Engineer: Which surface of the target, an RloB-like protein, does this minibinder cover?

Target: MRRGRNKLTKQAFAVVVDGQTEYWYLQMLKQNEPNILFDITPKILQKKNIDQQYELVIALSEQEYDKVFWIVDLDVFLKEEREKKSNSSSLQKFLAYYKSLSKNQKVVVIVNNPCLEYWFLLHFRKTTKVFAACADAEKEVSQHLKDYEKTEKFFKKSNNDIYKQLKPYLKTAISHATALGNFDTQAYNRAMCEMPLLLEPVYIDNK

Starting binder: SEEERIEEEIEEARRSLRLLNARYDELTRAWSRAEDAGDGEEADRAEEEMEEVGEEIDRLFYRLVSLHRRLKRVREAAQ

The predicted pose of the binder on its target:
């Protein structure tokens, strides 16, 4: 029999990211939660604009994945809007893509405001505090996560990677992030962390 | 059929992708162990192989995109 086995006996996820920290975190999540097949795409990170990211999400949604996740940090888009740097807004493009993707049952868009570090903070603290910049959230993470650094070495420590360090608090983080509510394209300048949309199927539902 | 041949190429490419991803994960762990041990030579070797495997994974991924596009076209032509 030359035909392969059904690849869907495990769930298969594709995850699109455009940030180093997201990539490192997801690599560690993948190593620590082997019951789900993750394709974090691409492996060789290149800066991609919002249109290129959207096209990648669409291409992946046409493949044999159970879900395609798109993880988006709002801080850069909101900064661009405050500074009025362009008649063509990356935020407005994202909002349009978000609405278009709502009809695609395979695609899950995960919005974090300001950035992934808010997810880390929510492991240690219940809060609705709004941060304008990722660096401010990062500073608060450093108060709870000893020796925190945005480096590959810190994230990938052997036997004590970023995911392992956070895992004891994961159910708490899911609760805290869920309490913030869902992303709203009409009211988006608020604290937001939709990481439970990924972590529930990976951690809670597959245990 | 052309549809069946493309489907077989997709399945083979996906199997290869899983093997390469498993190798990439193993190298990440090796890199982490080397970094923790202060073995810079081994860390550099692991990182170099990770880059090579990662490039192959990405080429295979974009091949899969191309194959799915072809499959879509063939299926639409049959409607």
């Amino acid at each position: 029999m030359r035909r392969g086995r059904n690849k869907l006996t495990k769930q298969a996820f594709a995850v699109v990211v455009d940030g180093q920290t997201e990539y490192w975190y997801l690599q560690m999540l993948k190593q620590n939660e082997p019951n789900i097949l993750f394709d974090i795409t691409p492996k060789i990170l290149q800066k991609k604009n919002i249109d290129q990211q959207y096209e990648l999400v669409i291409a992946l949604s046409e493949q044999e994945y159970d879900k395609v996740f798109w993880i988006v940090d709002l801080d850069v888009f909101l900064k661009e809007e405050r500074e009025k740097k362009s008649n063509s807004s990356s935020l407005q493009k994202f909002l349009a893509y978000y609405k278009s993707l709502s009809k695609n049952q395979k695609v899950v868009v995960i919005v974090n405001n300001p950035c992934l570090e808010y997810w880390f903070l929510l492991h240690f603290r219940k809060t609705t505090k709004v941060f304008a910049a990722c660096a401010d959230a990062e500073k608060e993470v450093s108060q709870h996560l000893k020796d925190y650094e945005k480096t590959e070495k810190f994230f990938k420590k052997s036997n004590n990677d970023i995911y392992k360090q956070l895992k004891p608090y994961l159910k708490t983080a899911i609760s805290h992030a869920t309490a913030l509510g869902n992303f709203d394209t009409q009211a988006y300048n608020r604290a937001m962390c939709e990481m439970p949309l990924l972590l529930e199927p990976v951690y809670i539902d597959n245990k | 059929s052309e549809e069946e041949r493309i489907e077989e190429e997709i399945e083979e490419a996906r199997r290869s992708l899983r093997l390469l991803n498993a190798r990439y994960d193993e190298l990440t762990r090796a890199w982490s162990r080397a970094e923790d041990a202060g073995d810079g030579e081994e860390a550099d070797r692991a990182e170099e192989e990770m880059e090579e495997v990662g490039e192959e994974i990405d080429r295979l991924f974009y091949r899969l995109v191309s194959l799915h596009r072809r499959l879509k076209r063939v299926r639409e032509a049959a409607q």

Analyst: Its two helices lie across a strand and the neighbouring helices and loops, a mix of charged and hydrophobic surface. All structures and outcomes here are computed, not measured, so real binding may differ.

Engineer: What does p.Glu35Asp/p.Leu64Ser do to the binder?

Analyst: It ranks worse than the start. Asp35 gains a salt bridge to target Lys153, but binder Asp36 loses its hydrogen bond to the backbone of target Ser158. Ser64, like the leucine, only grazes target Gln63.

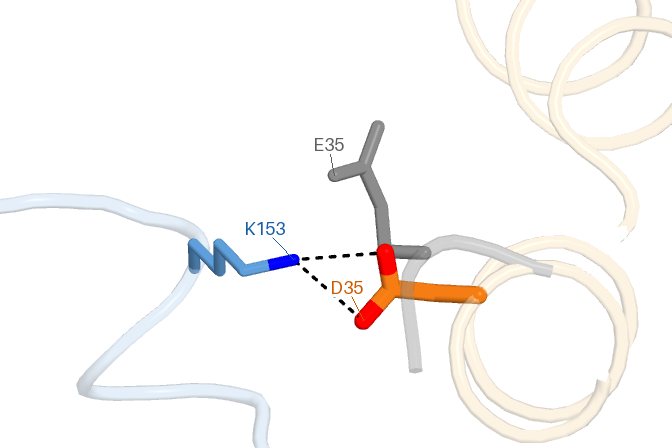
Substitution p.Glu35Asp, with the old side chain gray, the new one orange and target Lys153 blue. In every panel, a dashed line is a polar contact in that particular model; some don't hold up in repeat predictions, and the text doesn't count them.

Engineer: And p.Arg15Asp/p.Asp25Glu?

Analyst: Predicted binding is about the same, so the start stays. Binder position 15 has no lasting contact either way. The longer Glu25 loses the salt bridge to target Lys30, perhaps offset by new contacts such as binder Arg14 pairing with target Glu64.

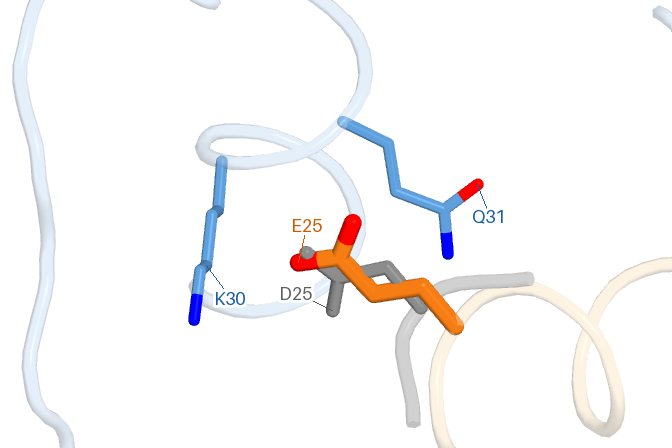
Substitution p.Asp25Glu beside target Lys30 and Gln31.

Engineer: What about p.Asp36Lys/p.Glu55Asp?

Analyst: It ranks far worse. Lys36 gives up the hydrogen bond to target Ser158, and the shorter Asp55 scarcely reaches target Ile44, where the glutamate rests. Either loss could matter.

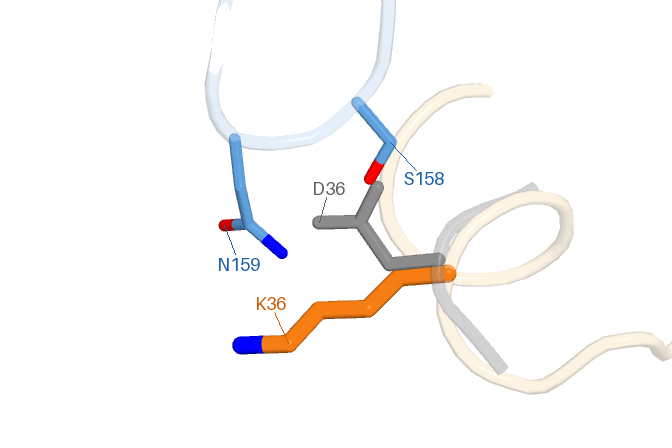
Substitution p.Asp36Lys near target Ser158 and Asn159, with the old binder overlaid on the new pose.

Engineer: How does p.Arg14Met/p.Asn21Gln fare?

Analyst: It ranks better and becomes the best design so far. Met14 settles against target Gln63 and Tyr65, which arginine only brushes. Gln21 trades a hydrogen bond to target Asp39 for one to the Ile40 backbone, while still touching Asp39. Hydrophobic contact and longer reach may both help.

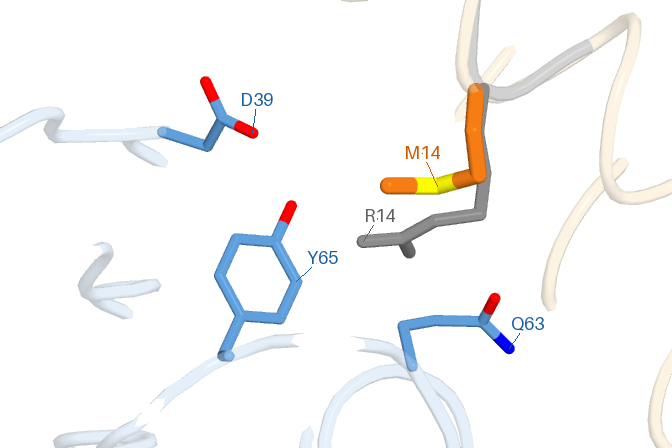
Substitution p.Arg14Met near target Gln63 and Tyr65, with the old binder overlaid.

Engineer: And p.Ser32Asn/p.Leu64Lys?

Analyst: Predicted binding is far weaker. Asn32 keeps the hydrogen bond to the backbone of target Lys156. Lys64 leaves target Leu60 for polar bonds with Gln63, Glu64 and Tyr65, while binder Met14 loses its hold on target Gln63 and Tyr65. The new bonds may not repay the lost packing.

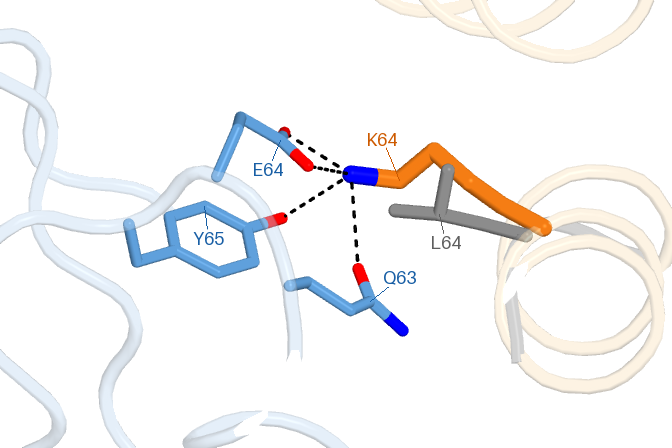
Substitution p.Leu64Lys near target Gln63, Glu64 and Tyr65, with the old binder overlaid.

Engineer: What happens with p.Thr28Glu/p.Trp31Glu?

Analyst: This mutant is a poorer predicted binder. Glu28 bonds with target Gln27, Gln31 and Lys156, but Glu31 abandons tryptophan's place against target Glu152, Lys153 and Lys156. A broad ring probably suits those long side chains better.

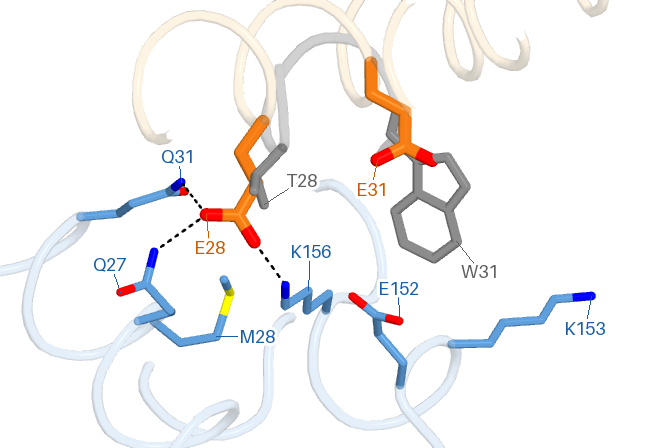
Substitutions p.Thr28Glu/p.Trp31Glu among target Gln27, Gln31, Glu152, Lys153 and Lys156.

Engineer: And p.Gln21Tyr/p.Glu35Tyr?

Analyst: It ranks far worse. Tyr21 retains the backbone bond to target Ile40, while Tyr35 replaces a salt bridge to target Lys153 with simple contact. These changes hardly explain so large a drop.

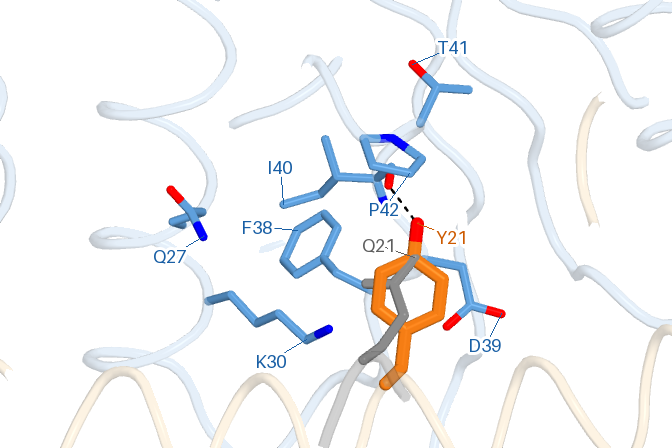
Substitution p.Gln21Tyr beside target Asp39 and Ile40.

Engineer: What about p.Gln21Glu/p.Arg69Lys?

Analyst: It is expected to be a stronger binder, and both substitutions carry forward. Glu21 exchanges the bond to target Ile40 for salt bridges to Lys30 and Lys43, which may outweigh repulsion from nearby Asp39. Binder Lys69 preserves the salt bridge to target Glu55 and also lies against it.

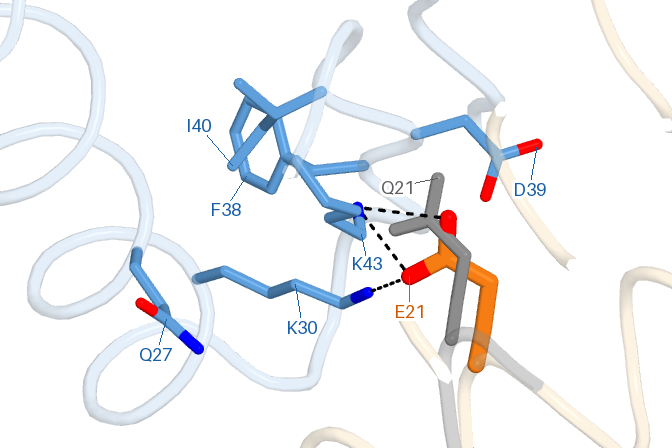
Substitution p.Gln21Glu among target Lys30, Asp39 and Lys43.

Engineer: How does p.Trp31Tyr/p.Asp36Lys compare?

Analyst: It ranks worse. Tyr31 loses tryptophan's contacts, and Lys36 again drops the bond to target Ser158. Lysine cannot accept a hydrogen bond as aspartate does, which may matter at this loop.

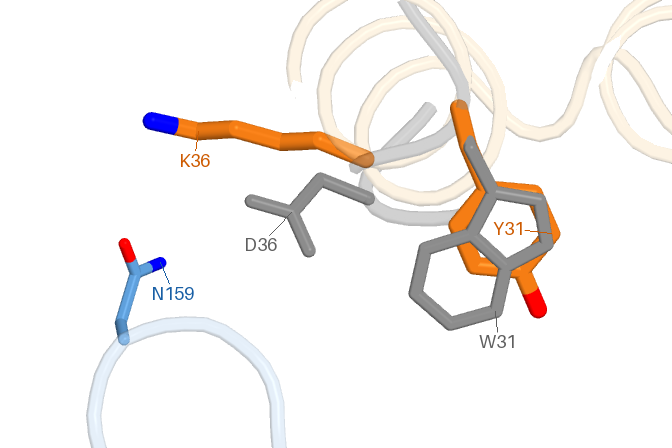
Substitutions p.Trp31Tyr/p.Asp36Lys with target Asn159 and the old binder overlaid.

Engineer: And p.Trp31Tyr/p.Lys69Arg?

Analyst: Predicted binding is weaker. The smaller ring reaches target Glu152 and Lys156 but misses Lys153. Binder Arg69 keeps the salt bridge to target Glu55 without lysine's close fit, so either substitution could contribute.

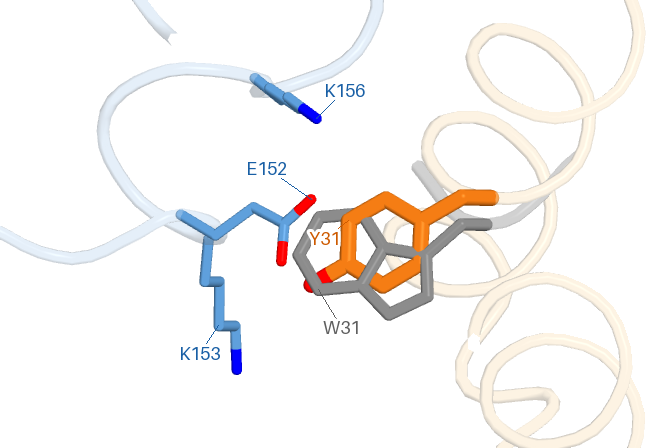
Substitution p.Trp31Tyr beside target Glu152, Lys153 and Lys156.

Engineer: What does p.Phe61Gly/p.Tyr62Leu do?

Analyst: It is a far poorer predicted binder. Gly61 removes the ring lying on target Thr41, Leu56 and Leu60, and Leu62 swaps a hydrogen bond to target Lys48 for contact with Leu45. The binder shifts. Glycine probably leaves the hydrophobic patch poorly covered and may loosen the second helix.

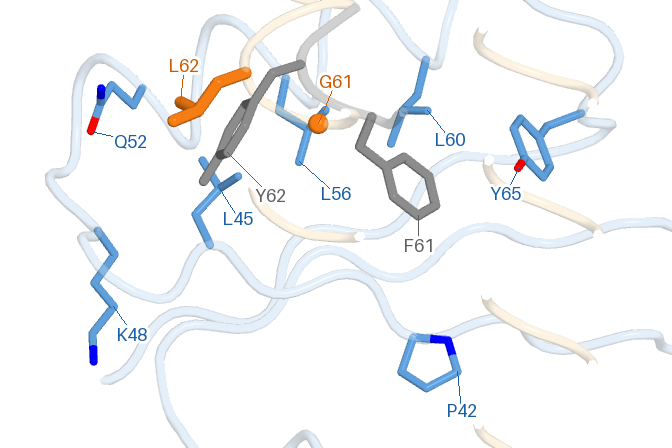
Substitutions p.Phe61Gly/p.Tyr62Leu near target Leu45, Lys48, Leu56 and Leu60.

Engineer: And p.Glu21Asp/p.Glu55Asn?

Analyst: It ranks worse. The shorter Asp21 pairs with target Lys30 but no longer Lys43, and remains near the like-charged Asp39. Binder Asn55 loses contact with target Ile44. Reach may matter at both positions.

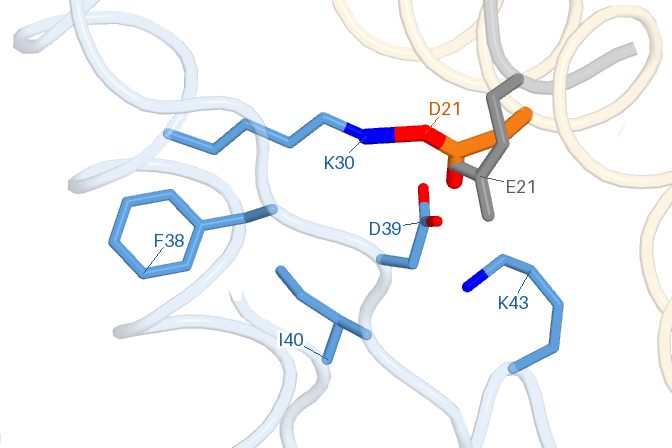
Substitution p.Glu21Asp among target Lys30, Asp39 and Lys43.

Engineer: What about p.Trp31Tyr/p.Ser32Glu/p.Phe61Asn/p.His68Ala?

Analyst: It ranks about level with the best design so far and is not kept. Tyr31 and Asn61 lose the aromatic packing, Glu32 bonds to target Gln31 instead of Lys156, and Ala68 retains only target Ala59. The binder moves, gaining hydrogen bonds to target Gln46 and Asn159. These may compensate, though the contacts leave the tie largely unexplained.

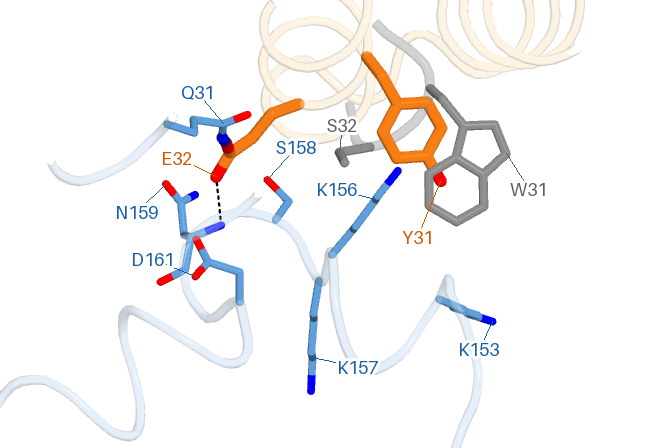
Substitutions p.Trp31Tyr/p.Ser32Glu near target Gln31, Lys156 and Asp161.

Engineer: And p.Asp25His/p.Ser32Asp?

Analyst: Predicted binding is far weaker. His25 forfeits the salt bridge to target Lys30, and Asp32 the backbone bond to target Lys156. In the shifted pose, binder Glu21 also parts from Lys30, so that lysine's loss of acidic partners may be costly.

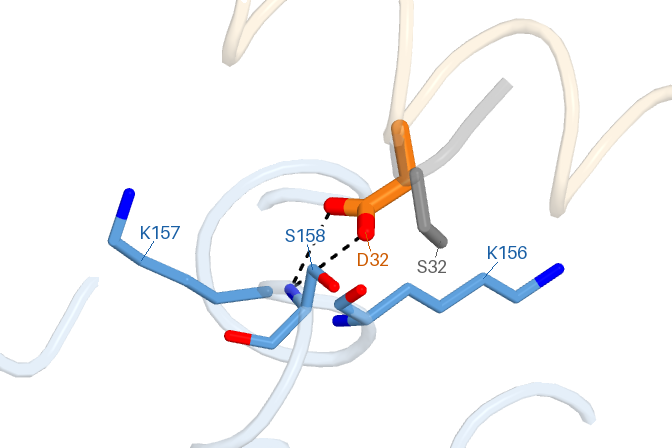
Substitution p.Ser32Asp beside target Lys156, Lys157 and Ser158.

Engineer: How does p.Thr28Ser/p.Arg33Ile/p.Glu48Ala/p.His68Thr fare?

Analyst: It ranks better and becomes the best design so far. Ser28 hydrogen-bonds to target Lys156, whereas threonine bonds to Gln27. Thr68 keeps target Ala59 but releases Ile58 and Glu62. Binder positions 33 and 48 make little or no contact, before or after. The binder repositions, its Asp58 bonding to the backbone of target Gln46 and its Glu21 leaving target Lys30. No single substitution can take the credit.

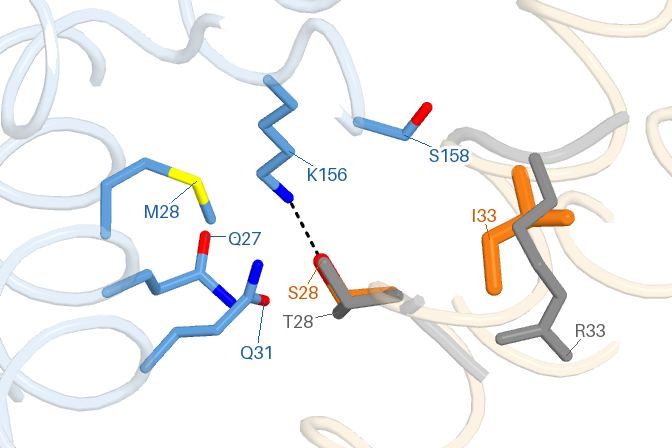
Substitutions p.Thr28Ser/p.Arg33Ile near target Gln27, Lys156 and Ser158.

Engineer: And p.Ile10Phe/p.Asp25Glu/p.Asp58Ser/p.Leu64Val?

Analyst: It is expected to be a far weaker binder. Phe10 gains contact with target Gln63, and Glu25 still pairs with target Lys30. But the pose changes, Ser58 loses the bond to target Gln46, and Val64 withdraws from target Ala59 and Leu60. Both may be too short.

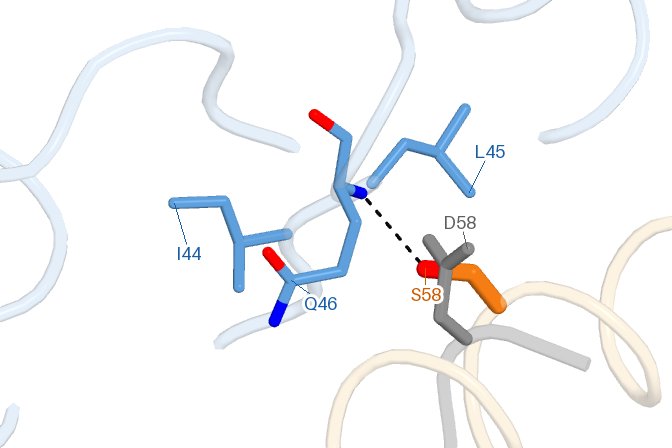
Substitution p.Asp58Ser beside target Ile44, Leu45 and Gln46.

Engineer: What about p.Tyr24Thr/p.Phe61Tyr?

Analyst: Predicted binding is essentially unchanged, and neither is kept. Thr24 only skims target Tyr23, where tyrosine rests. Tyr61 loses target Ile44 but still covers Lys43, Leu45 and Leu56, suggesting either ring can serve.

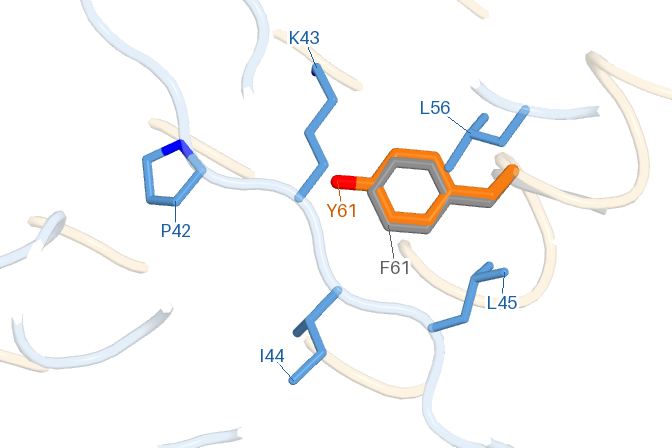
Substitution p.Phe61Tyr among target Lys43, Leu45 and Leu56.

Engineer: And p.Glu21Ser/p.Ser28Leu?

Analyst: It ranks far worse. Ser21 trades the salt bridge to target Lys43 for a hydrogen bond to Asp39. Binder Leu28 touches target Met28 instead of bonding to Lys156. The binder moves and its Trp31 leaves target Glu152 and Lys153, possibly adding to the cost.

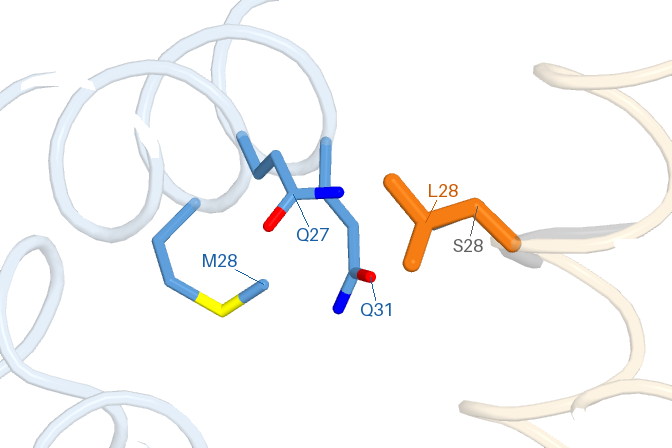
Substitution p.Ser28Leu near target Gln27, Met28 and Gln31, with the old binder overlaid.

Engineer: Which design is best overall?

Analyst: The one carrying p.Arg14Met/p.Asn21Glu/p.Thr28Ser/p.Arg33Ile/p.Glu48Ala/p.His68Thr/p.Arg69Lys. It ranks far better than the start, and its interface is predicted with confidence.

Final binder: SEEERIEEEIEEAMRSLRLLEARYDELSRAWSIAEDAGDGEEADRAEAEMEEVGEEIDRLFYRLVSLTKRLKRVREAAQ

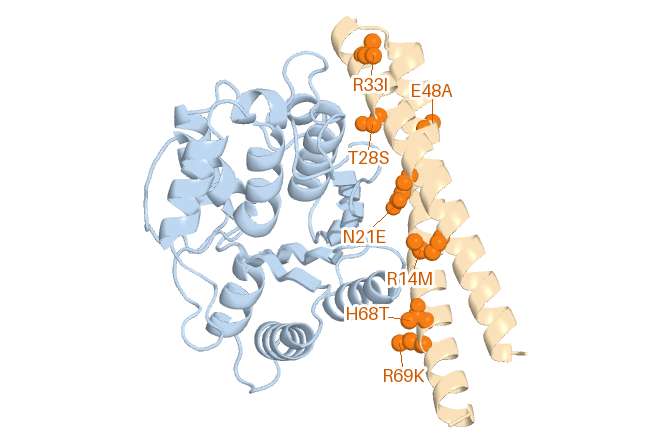
The final complex, with the target pale blue, the binder pale orange and side chains that differ from the start as orange spheres.

Engineer: So what does this target want from a binder?

Analyst: On the binder's first helix, the predictions favor acids facing lysines: Glu21 for target Lys43 and Asp25 for target Lys30. They also favor Met14 against target Gln63 and Tyr65, Trp31 across target Glu152, Lys153 and Lys156, small polar residues at 28 and 32, and Asp36 bonding to target Ser158.

On the second helix, they favor Asp58 at the backbone of target Gln46, then an aromatic ring at 61 with Leu64 and Val65 over the hydrophobic patch of target Leu45, Leu56, Ala59 and Leu60. Binder Lys69 and Lys72 pair with target Glu55 and Glu62.

They disfavor lysine at binder position 36 or 64, glycine at 61, shorter side chains at 21, 55, 58 or 64, and usually replacing Trp31. These are inferences, since every mutant combines substitutions, and one holds level without either Trp31 or Phe61. New polar bonds that come at the expense of existing packing often accompany weaker predicted binding.